Researcher: The target is PTS fructose transporter subunit IIB from Amylolactobacillus: MSKEIKFAAACGAGENASHQIKDAVETAMAKRGFAVTVDAFKTSEITPDLLSNYAGYLTVANTKLNFAPKVPVVDAGAVLYGFDAMTEPVIDQIEKLYKATK

The starting nanobody is: QVQLVESGGGLVQAGGSLRLSCAASGRTSSIQLYGWFRQAPGKEREIVGAIIVANDITYYADSVRGRVTISRDYAQNTVYLQMNSLKPEDTAVYYCAAITLTLTADDGYFPKIIYWGQGTQVTVSS

Predicted starting complex, target first:
Amino acid sequence: MSKEIKFAAACGAGENASHQIKDAVETAMAKRGFAVTVDAFKTSEITPDLLSNYAGYLTVANTKLNFAPKVPVVDAGAVLYGFDAMTEPVIDQIEKLYKATK
Amino acid sequence: QVQLVESGGGLVQAGGSLRLSCAASGRTSSIQLYGWFRQAPGKEREIVGAIIVANDITYYADSVRGRVTISRDYAQNTVYLQMNSLKPEDTAVYYCAAITLTLTADDGYFPKIIYWGQGTQVTVSS
Repeated sequence: MSKEIKFAAACGAGENASHQIKDAVETAMAKRGFAVTVDAFKTSEITPDLLSNYAGYLTVANTKLNFAPKVPVVDAGAVLYGFDAMTEPVIDQIEKLYKATK
Repeated sequence: QVQLVESGGGLVQAGGSLRLSCAASGRTSSIQLYGWFRQAPGKEREIVGAIIVANDITYYADSVRGRVTISRDYAQNTVYLQMNSLKPEDTAVYYCAAITLTLTADDGYFPKIIYWGQGTQVTVSS
């Protein structure tokens, strides 16, 4: 019940895109008045036990896991382009998950 | 190394329709997104909409949502912006853009490169 509301991000073998997603999501959610934490990982670090600590999993299309996640999955790749029209739909999904987890 | 040429602009009455075209040439295989942008006099350039090359998913600015459609002709390597129910506030120079995100060895997207066309004028009279 007292879990911090946070999201996991992973975008492939490295961490560069997941850190960009972290920064974009944390900034955009803060503009909406919500303090969220996004933790950036390599896809190889994502396990069912890890995800059980998160309200959702933020990834890019075609990033494959060897298991079916039990938390919501958001395709967040559009935030990497840096345009409001592409970012806002992703942030809407994340806000919905944030509010549903509270 | 990517050239974009817009066409189809012109004068149109409010409520009318117009179709813009953007012909892409050069090293287009690395392009991941095509976008349409506009700049009205005295205003900053703003996105109108975009299409993701891999899956044709589209995005639109709120100001044009429901009135515009982006589509592609793969054989001619051309991107279209269909605009309907045009308003005087749609008056602007419209630009086609092509965007690459270079994947690094660890699946990062660096650097972002944006190629711009020279623009085409759209004028909507009341």

Modeller: All structures and binding effects here are computed estimates, untested by experiment.

Researcher: With each chain numbered sequentially, does the binder pair Y109L and K112R raise, lower or preserve predicted binding?

Modeller: It lowers it. In CDR3, Tyr109 rests against target Leu80, whereas leucine only grazes target Asn16. Arg112 keeps the lysine's hydrogen bond to the backbone of target Tyr81. Either mutation could be responsible.

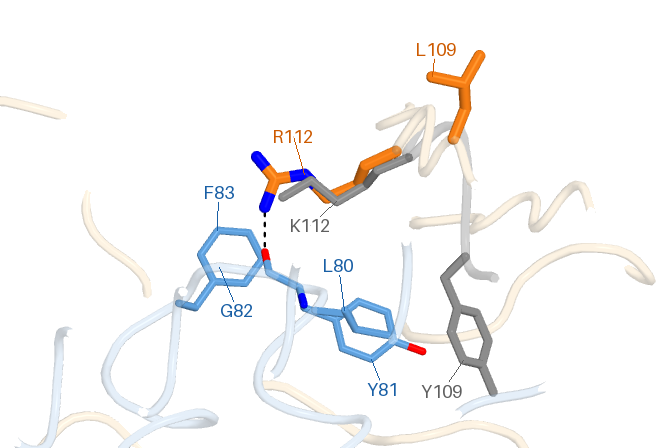
Y109L and K112R near target Leu80, Tyr81, Gly82 and Phe83, with the old binder laid onto the new pose, old side chains gray, new ones orange and target residues blue. These views use one predicted model apiece and draw its polar contacts as dashes; the discussion ignores those that don't recur across predictions.

Researcher: Tell me plainly whether G108L is predicted to help or harm binding.

Modeller: Neither, really. Gly108 in CDR3 lightly touches target Asn16 and Ala17, and leucine only brushes Asn16. The added bulk seems to find nothing to fill, so the starting design stays.

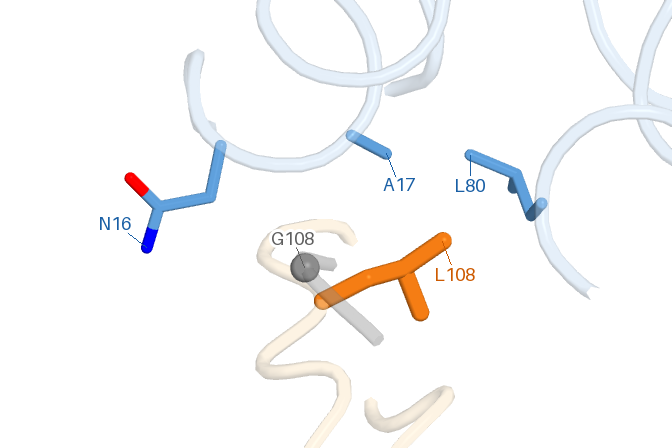
G108L beside target Asn16, Ala17 and Leu80.

Researcher: Does L33D improve complementarity at the interface?

Modeller: No, predicted binding worsens. Leu33 in CDR1 lies against target Tyr81 and Met86, and the aspartate variant cannot be placed reliably. A charge is probably costly to bury against these largely nonpolar side chains.

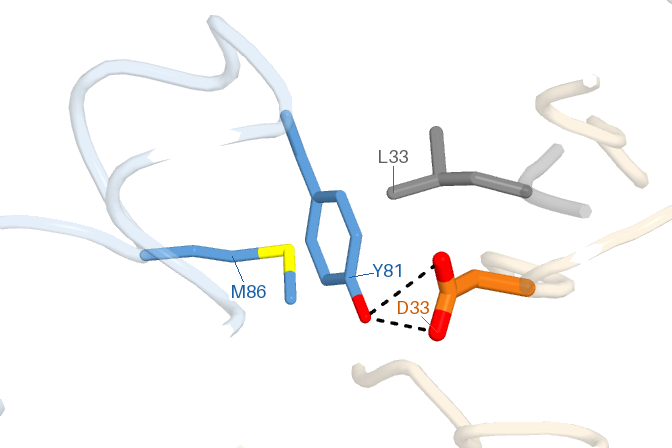
L33D beside target Tyr81 and Met86.

Researcher: Is I52R with D107Y an upgrade over the best design so far?

Modeller: No, it's a large predicted downgrade. Ile52 in CDR2 contacts target Tyr81, while Asp107 in CDR3 sits against target Gly12 and hydrogen-bonds to the backbone of Ala13. The variant has no dependable pose. A charge replacing a nonpolar contact could be at fault, as could a bulky ring crowding the target loop.

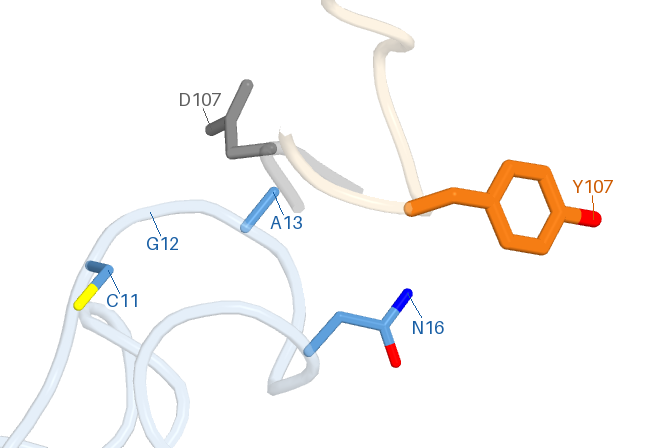
D107Y near target Cys11, Gly12, Ala13 and Asn16, with the variant laid onto the earlier pose.

Researcher: What is the expected outcome of Q32V with D106S?

Modeller: Probably much weaker binding. Gln32 in CDR1 only skims target Tyr81, while Asp106 in CDR3 meets target Gly14 and hydrogen-bonds to Asn16. The variant's placement is uncertain. Serine may be too short to keep that bond, but its effect cannot be separated from the valine's.

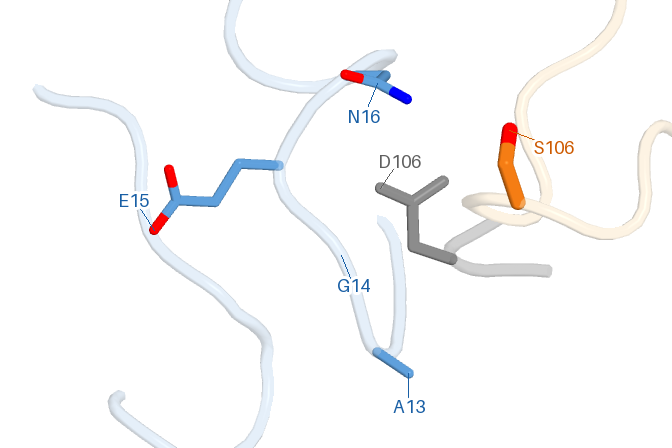
D106S near target Ala13, Gly14, Glu15 and Asn16, with the variant laid onto the earlier pose.

Researcher: Does Y59L raise, lower or preserve predicted binding?

Modeller: It lowers it sharply. Tyr59 in CDR2 lies against target Ala78 and Met86, and with leucine no convincing pose emerges. Leucine is hydrophobic, but probably cannot cover these helical residues as the longer, flat tyrosine does.

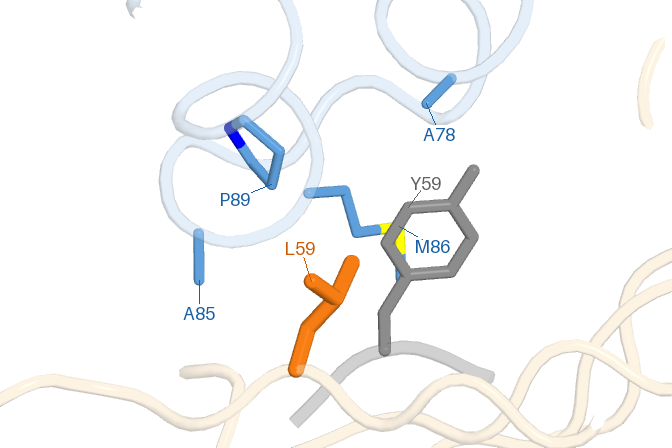
Y59L beside target Ala78, Ala85, Met86 and Pro89.

Researcher: Is I52L predicted to help or harm binding?

Modeller: Neither. Leucine keeps this CDR2 position's contact with target Tyr81, suggesting that either branching pattern serves at this size. With no gain, Ile52 stays.

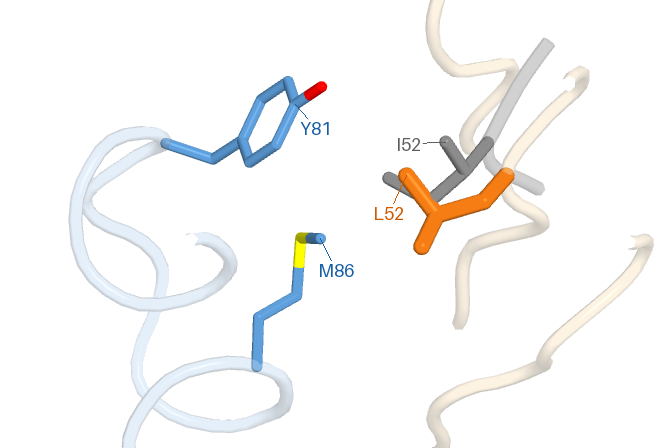
I52L beside target Tyr81 and Met86.

Researcher: Does D56G with I99V improve the fit to the target?

Modeller: No, modelled binding worsens. Position 56 in CDR2 has no lasting target contact before or after, and Val99 in CDR3 still meets target Tyr81 and Phe83, as isoleucine does. The contacts don't explain the loss, though thinner packing or a looser CDR2 is possible.

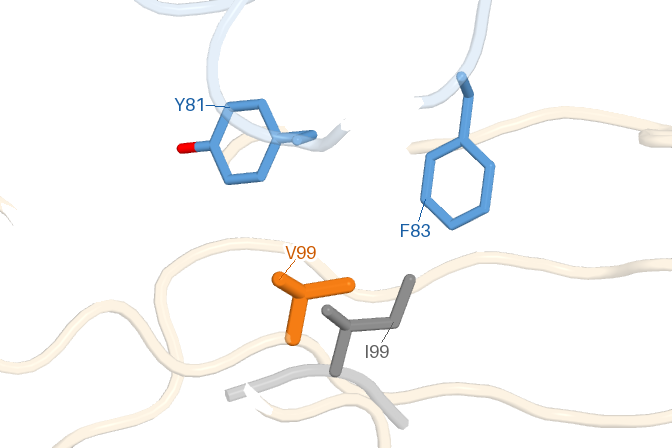
I99V beside target Tyr81 and Phe83.

Researcher: Is Y109R an upgrade over the best design so far?

Modeller: Yes, it's a predicted upgrade, and it is carried forward. Binder position 109 gives up target Leu80 for a light touch on Gln20, while binder Leu101 gains contact with Leu80. The benefit may come from CDR3 resettling, with leucine on the nonpolar surface and arginine toward the polar one.

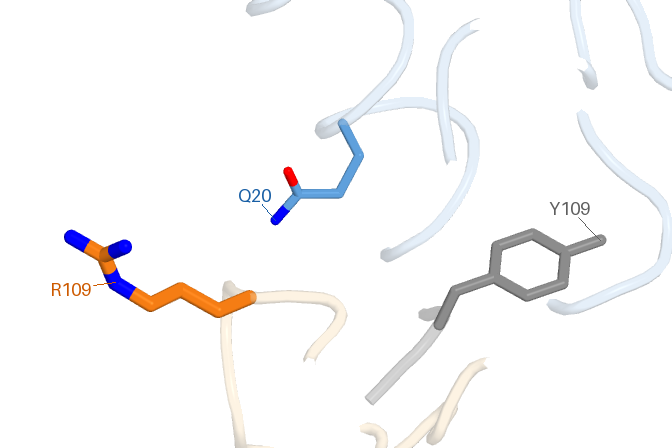
Y109R near target Gln20, with the old binder laid onto the new pose.

Researcher: What should we expect from L33I with Y59I?

Modeller: Probably greatly diminished binding. In the best design so far, Leu33 contacts target Tyr81 and Met86, and Tyr59 covers target Ala78, Met86 and Pro89. The variant has no trustworthy pose. Both mutations may disturb packing around Met86, so this pair cannot assign the blame.

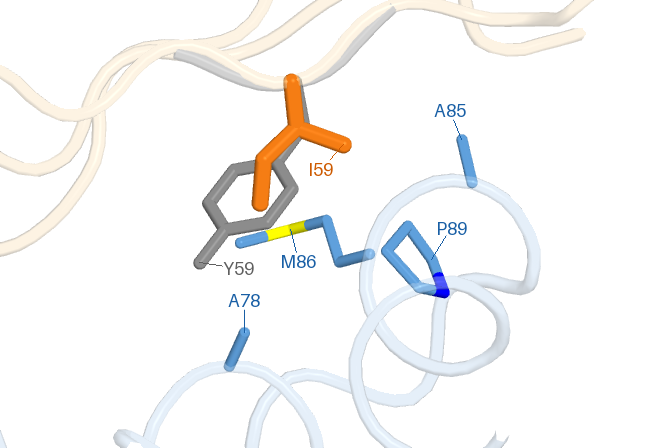
Y59I near target Ala78, Ala85, Met86 and Pro89, with the variant laid onto the earlier pose.

Researcher: Indicate whether L101P with G108A raises, lowers or preserves predicted binding.

Modeller: It lowers it. Proline loses Leu101's packing against target Leu80 and Tyr81. Ala108 makes a backbone hydrogen bond to target Gln20, where glycine only brushes Asn16 and Gln20, but binder Phe110 comes away from target Asn16, Ala17 and Gln20. Both mutations restrict the backbone and may reshape CDR3.

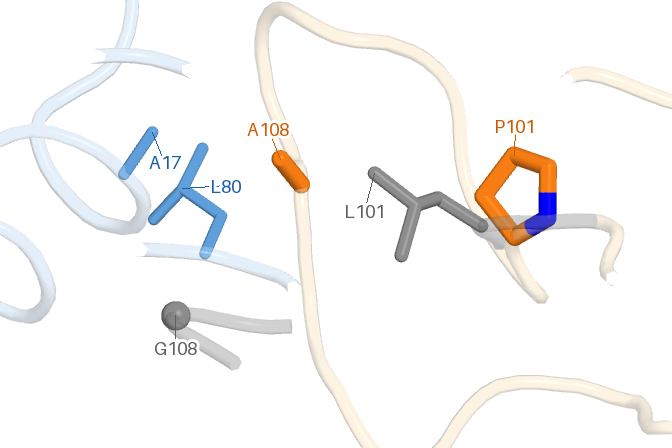
G108A and L101P near target Ala17 and Leu80, with the old binder laid onto the new pose.

Researcher: Plainly, does F110M help or harm?

Modeller: Neither, as predicted binding is about the same. Phe110 in CDR3 rests on target Asn16, Ala17 and Gln20, while methionine holds no stable contact. The contacts don't explain why that loss is tolerated. Phe110 stays.

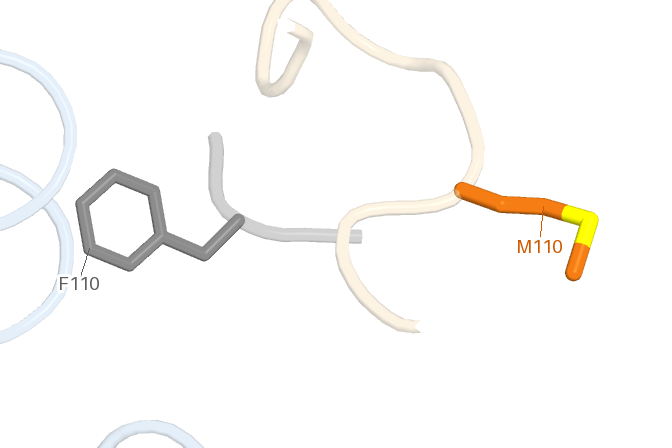
F110M with the old binder laid onto the new pose and no target residue close enough to draw.

Researcher: Does L33Y improve complementarity?

Modeller: No, predicted binding worsens greatly. Leucine's fit against target Tyr81 and Met86 gives way to an unreliable pose. The ring is probably too large. Together with L33D, this suggests that the site needs a nonpolar side chain of moderate size.

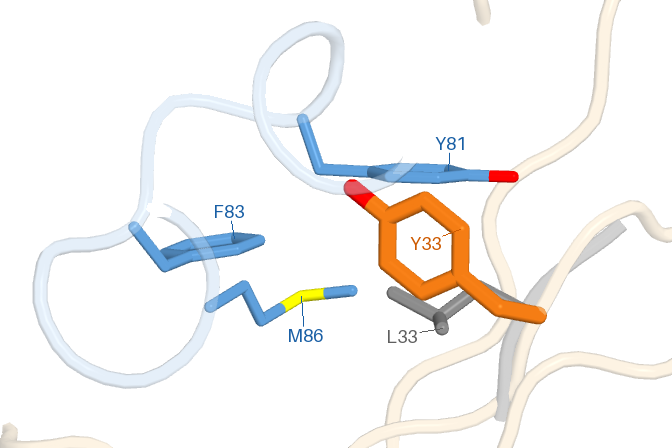
L33Y near target Tyr81, Phe83 and Met86, with the variant laid onto the earlier pose.

Researcher: Is I99L with K112R an upgrade?

Modeller: No, it's a steep downgrade in predicted binding. Ile99 presses against target Tyr81 and Phe83, which Lys112 only grazes in this design, and the variant cannot be placed with confidence. Isoleucine's shape may matter against these rings, but neither mutation is tried alone.

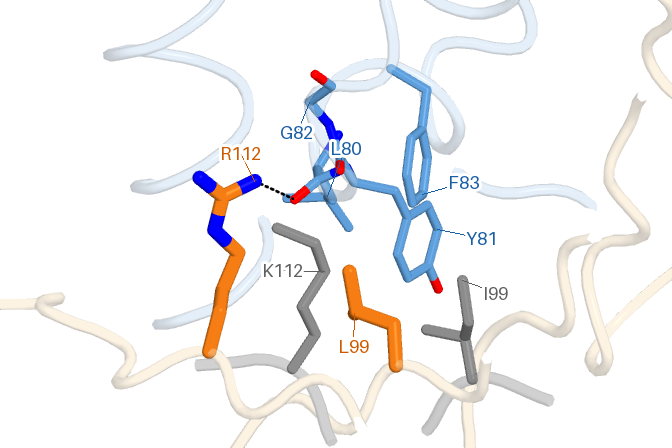
K112R and I99L beside target Leu80, Tyr81, Gly82 and Phe83.

Researcher: What is the expected outcome of Y59I alone?

Modeller: Probably far weaker binding. Tyrosine spans target Ala78, Met86 and Pro89, while isoleucine yields no credible pose, again suggesting that a branched chain cannot replace the ring. This mutation could account for the earlier loss with L33I, whose own effect remains unknown.

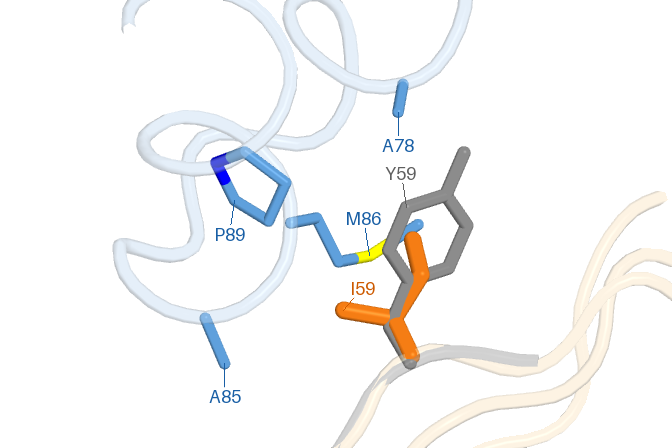
Y59I near target Ala78, Ala85, Met86 and Pro89, with the variant laid onto the earlier pose.

Researcher: Does Q32D with P111V raise, lower or preserve predicted binding?

Modeller: It raises it, and both are carried forward. Asp32 skims target Tyr81 as glutamine does, and position 111 in CDR3 has no persistent contact either way. Elsewhere, binder Ile52 gains packing against target Tyr81, binder Leu103 meets target Ala13, and Arg109 hydrogen-bonds to the backbone of target Asn16. Binder Phe110 loses its packing against target Asn16 and Gln20. The benefit looks indirect, perhaps through loop rearrangement, and neither mutation can take sole credit.

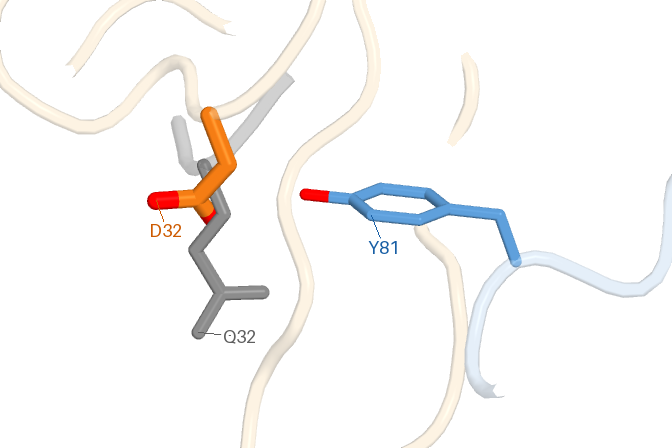
Q32D beside target Tyr81.

Researcher: Is A105L expected to help or harm binding?

Modeller: Neither, really. This CDR3 position stays without a steady target contact. Arg109 loses its bond to the backbone of target Asn16, and Lys112 its packing against target Tyr81, at no evident cost. Ala105 stays.

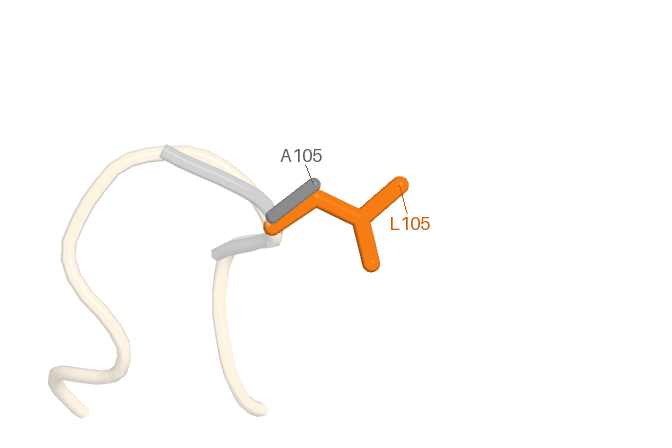
A105L, with no target residue close enough to draw.

Researcher: Does Y59G improve the fit at the interface?

Modeller: No, predicted binding is far worse. Tyrosine covers target Ala78, Ala85, Met86 and Pro89, whereas glycine scarcely reaches Ala85 and Met86. Binder Ala50 and Ile52 gain contact with target Met86, and Asp32 with target Tyr81, but Ile99 loses Tyr81 and Arg109 loses its bond and packing at target Asn16. The new contacts apparently cannot make up for the ring.

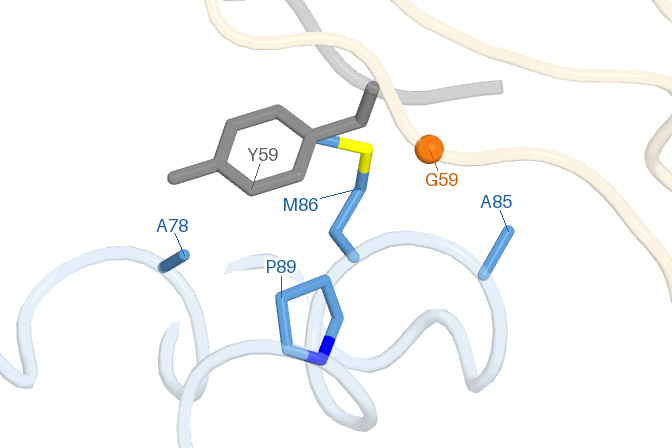
Y59G beside target Ala78, Ala85, Met86 and Pro89.

Researcher: Which design is best overall?

Modeller: The one carrying Q32D, Y109R and P111V: QVQLVESGGGLVQAGGSLRLSCAASGRTSSIDLYGWFRQAPGKEREIVGAIIVANDITYYADSVRGRVTISRDYAQNTVYLQMNSLKPEDTAVYYCAAITLTLTADDGRFVKIIYWGQGTQVTVSS

It is predicted to bind far better than the start, with moderate confidence in the modelled interface.

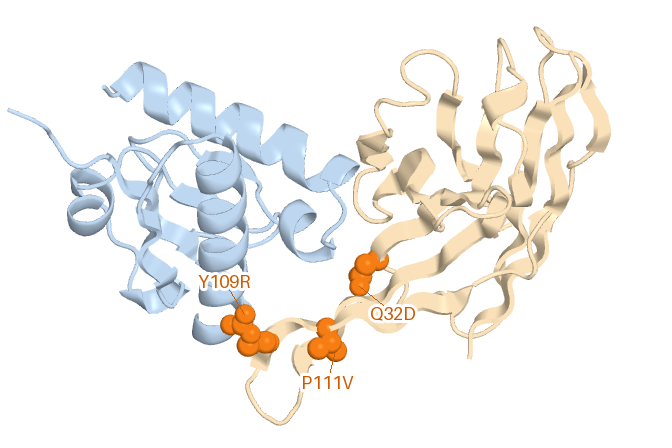
The whole final complex, with the target pale blue, the binder pale orange and the side chains changed by Q32D, Y109R and P111V as orange spheres.

Researcher: What does this target want from a binder?

Modeller: The predictions favor closely fitted nonpolar packing around target Tyr81, Phe83 and Met86. Binder Leu33, Ile52, Ile99 and Leu101 surround Tyr81, framework Phe37 and Ile47 meet Phe83, and Tyr59 spreads its ring over Met86 and its neighbors. Position 52 also accepts leucine.

On the polar side, they favor arginine at binder position 109, which in the final model hydrogen-bonds to the backbone of target Asn16 and forms a salt bridge with target Asp23. Asp32 and Val111 are favored as a pair, while leucine at 105 or 108 and methionine at 110 make little difference.

They argue against aliphatic residues or glycine at 59, and against aspartate or a bulky ring at 33. Mutations at 99, 101, 106, 107 and 112 also call for caution, although those predicted losses all come from paired changes.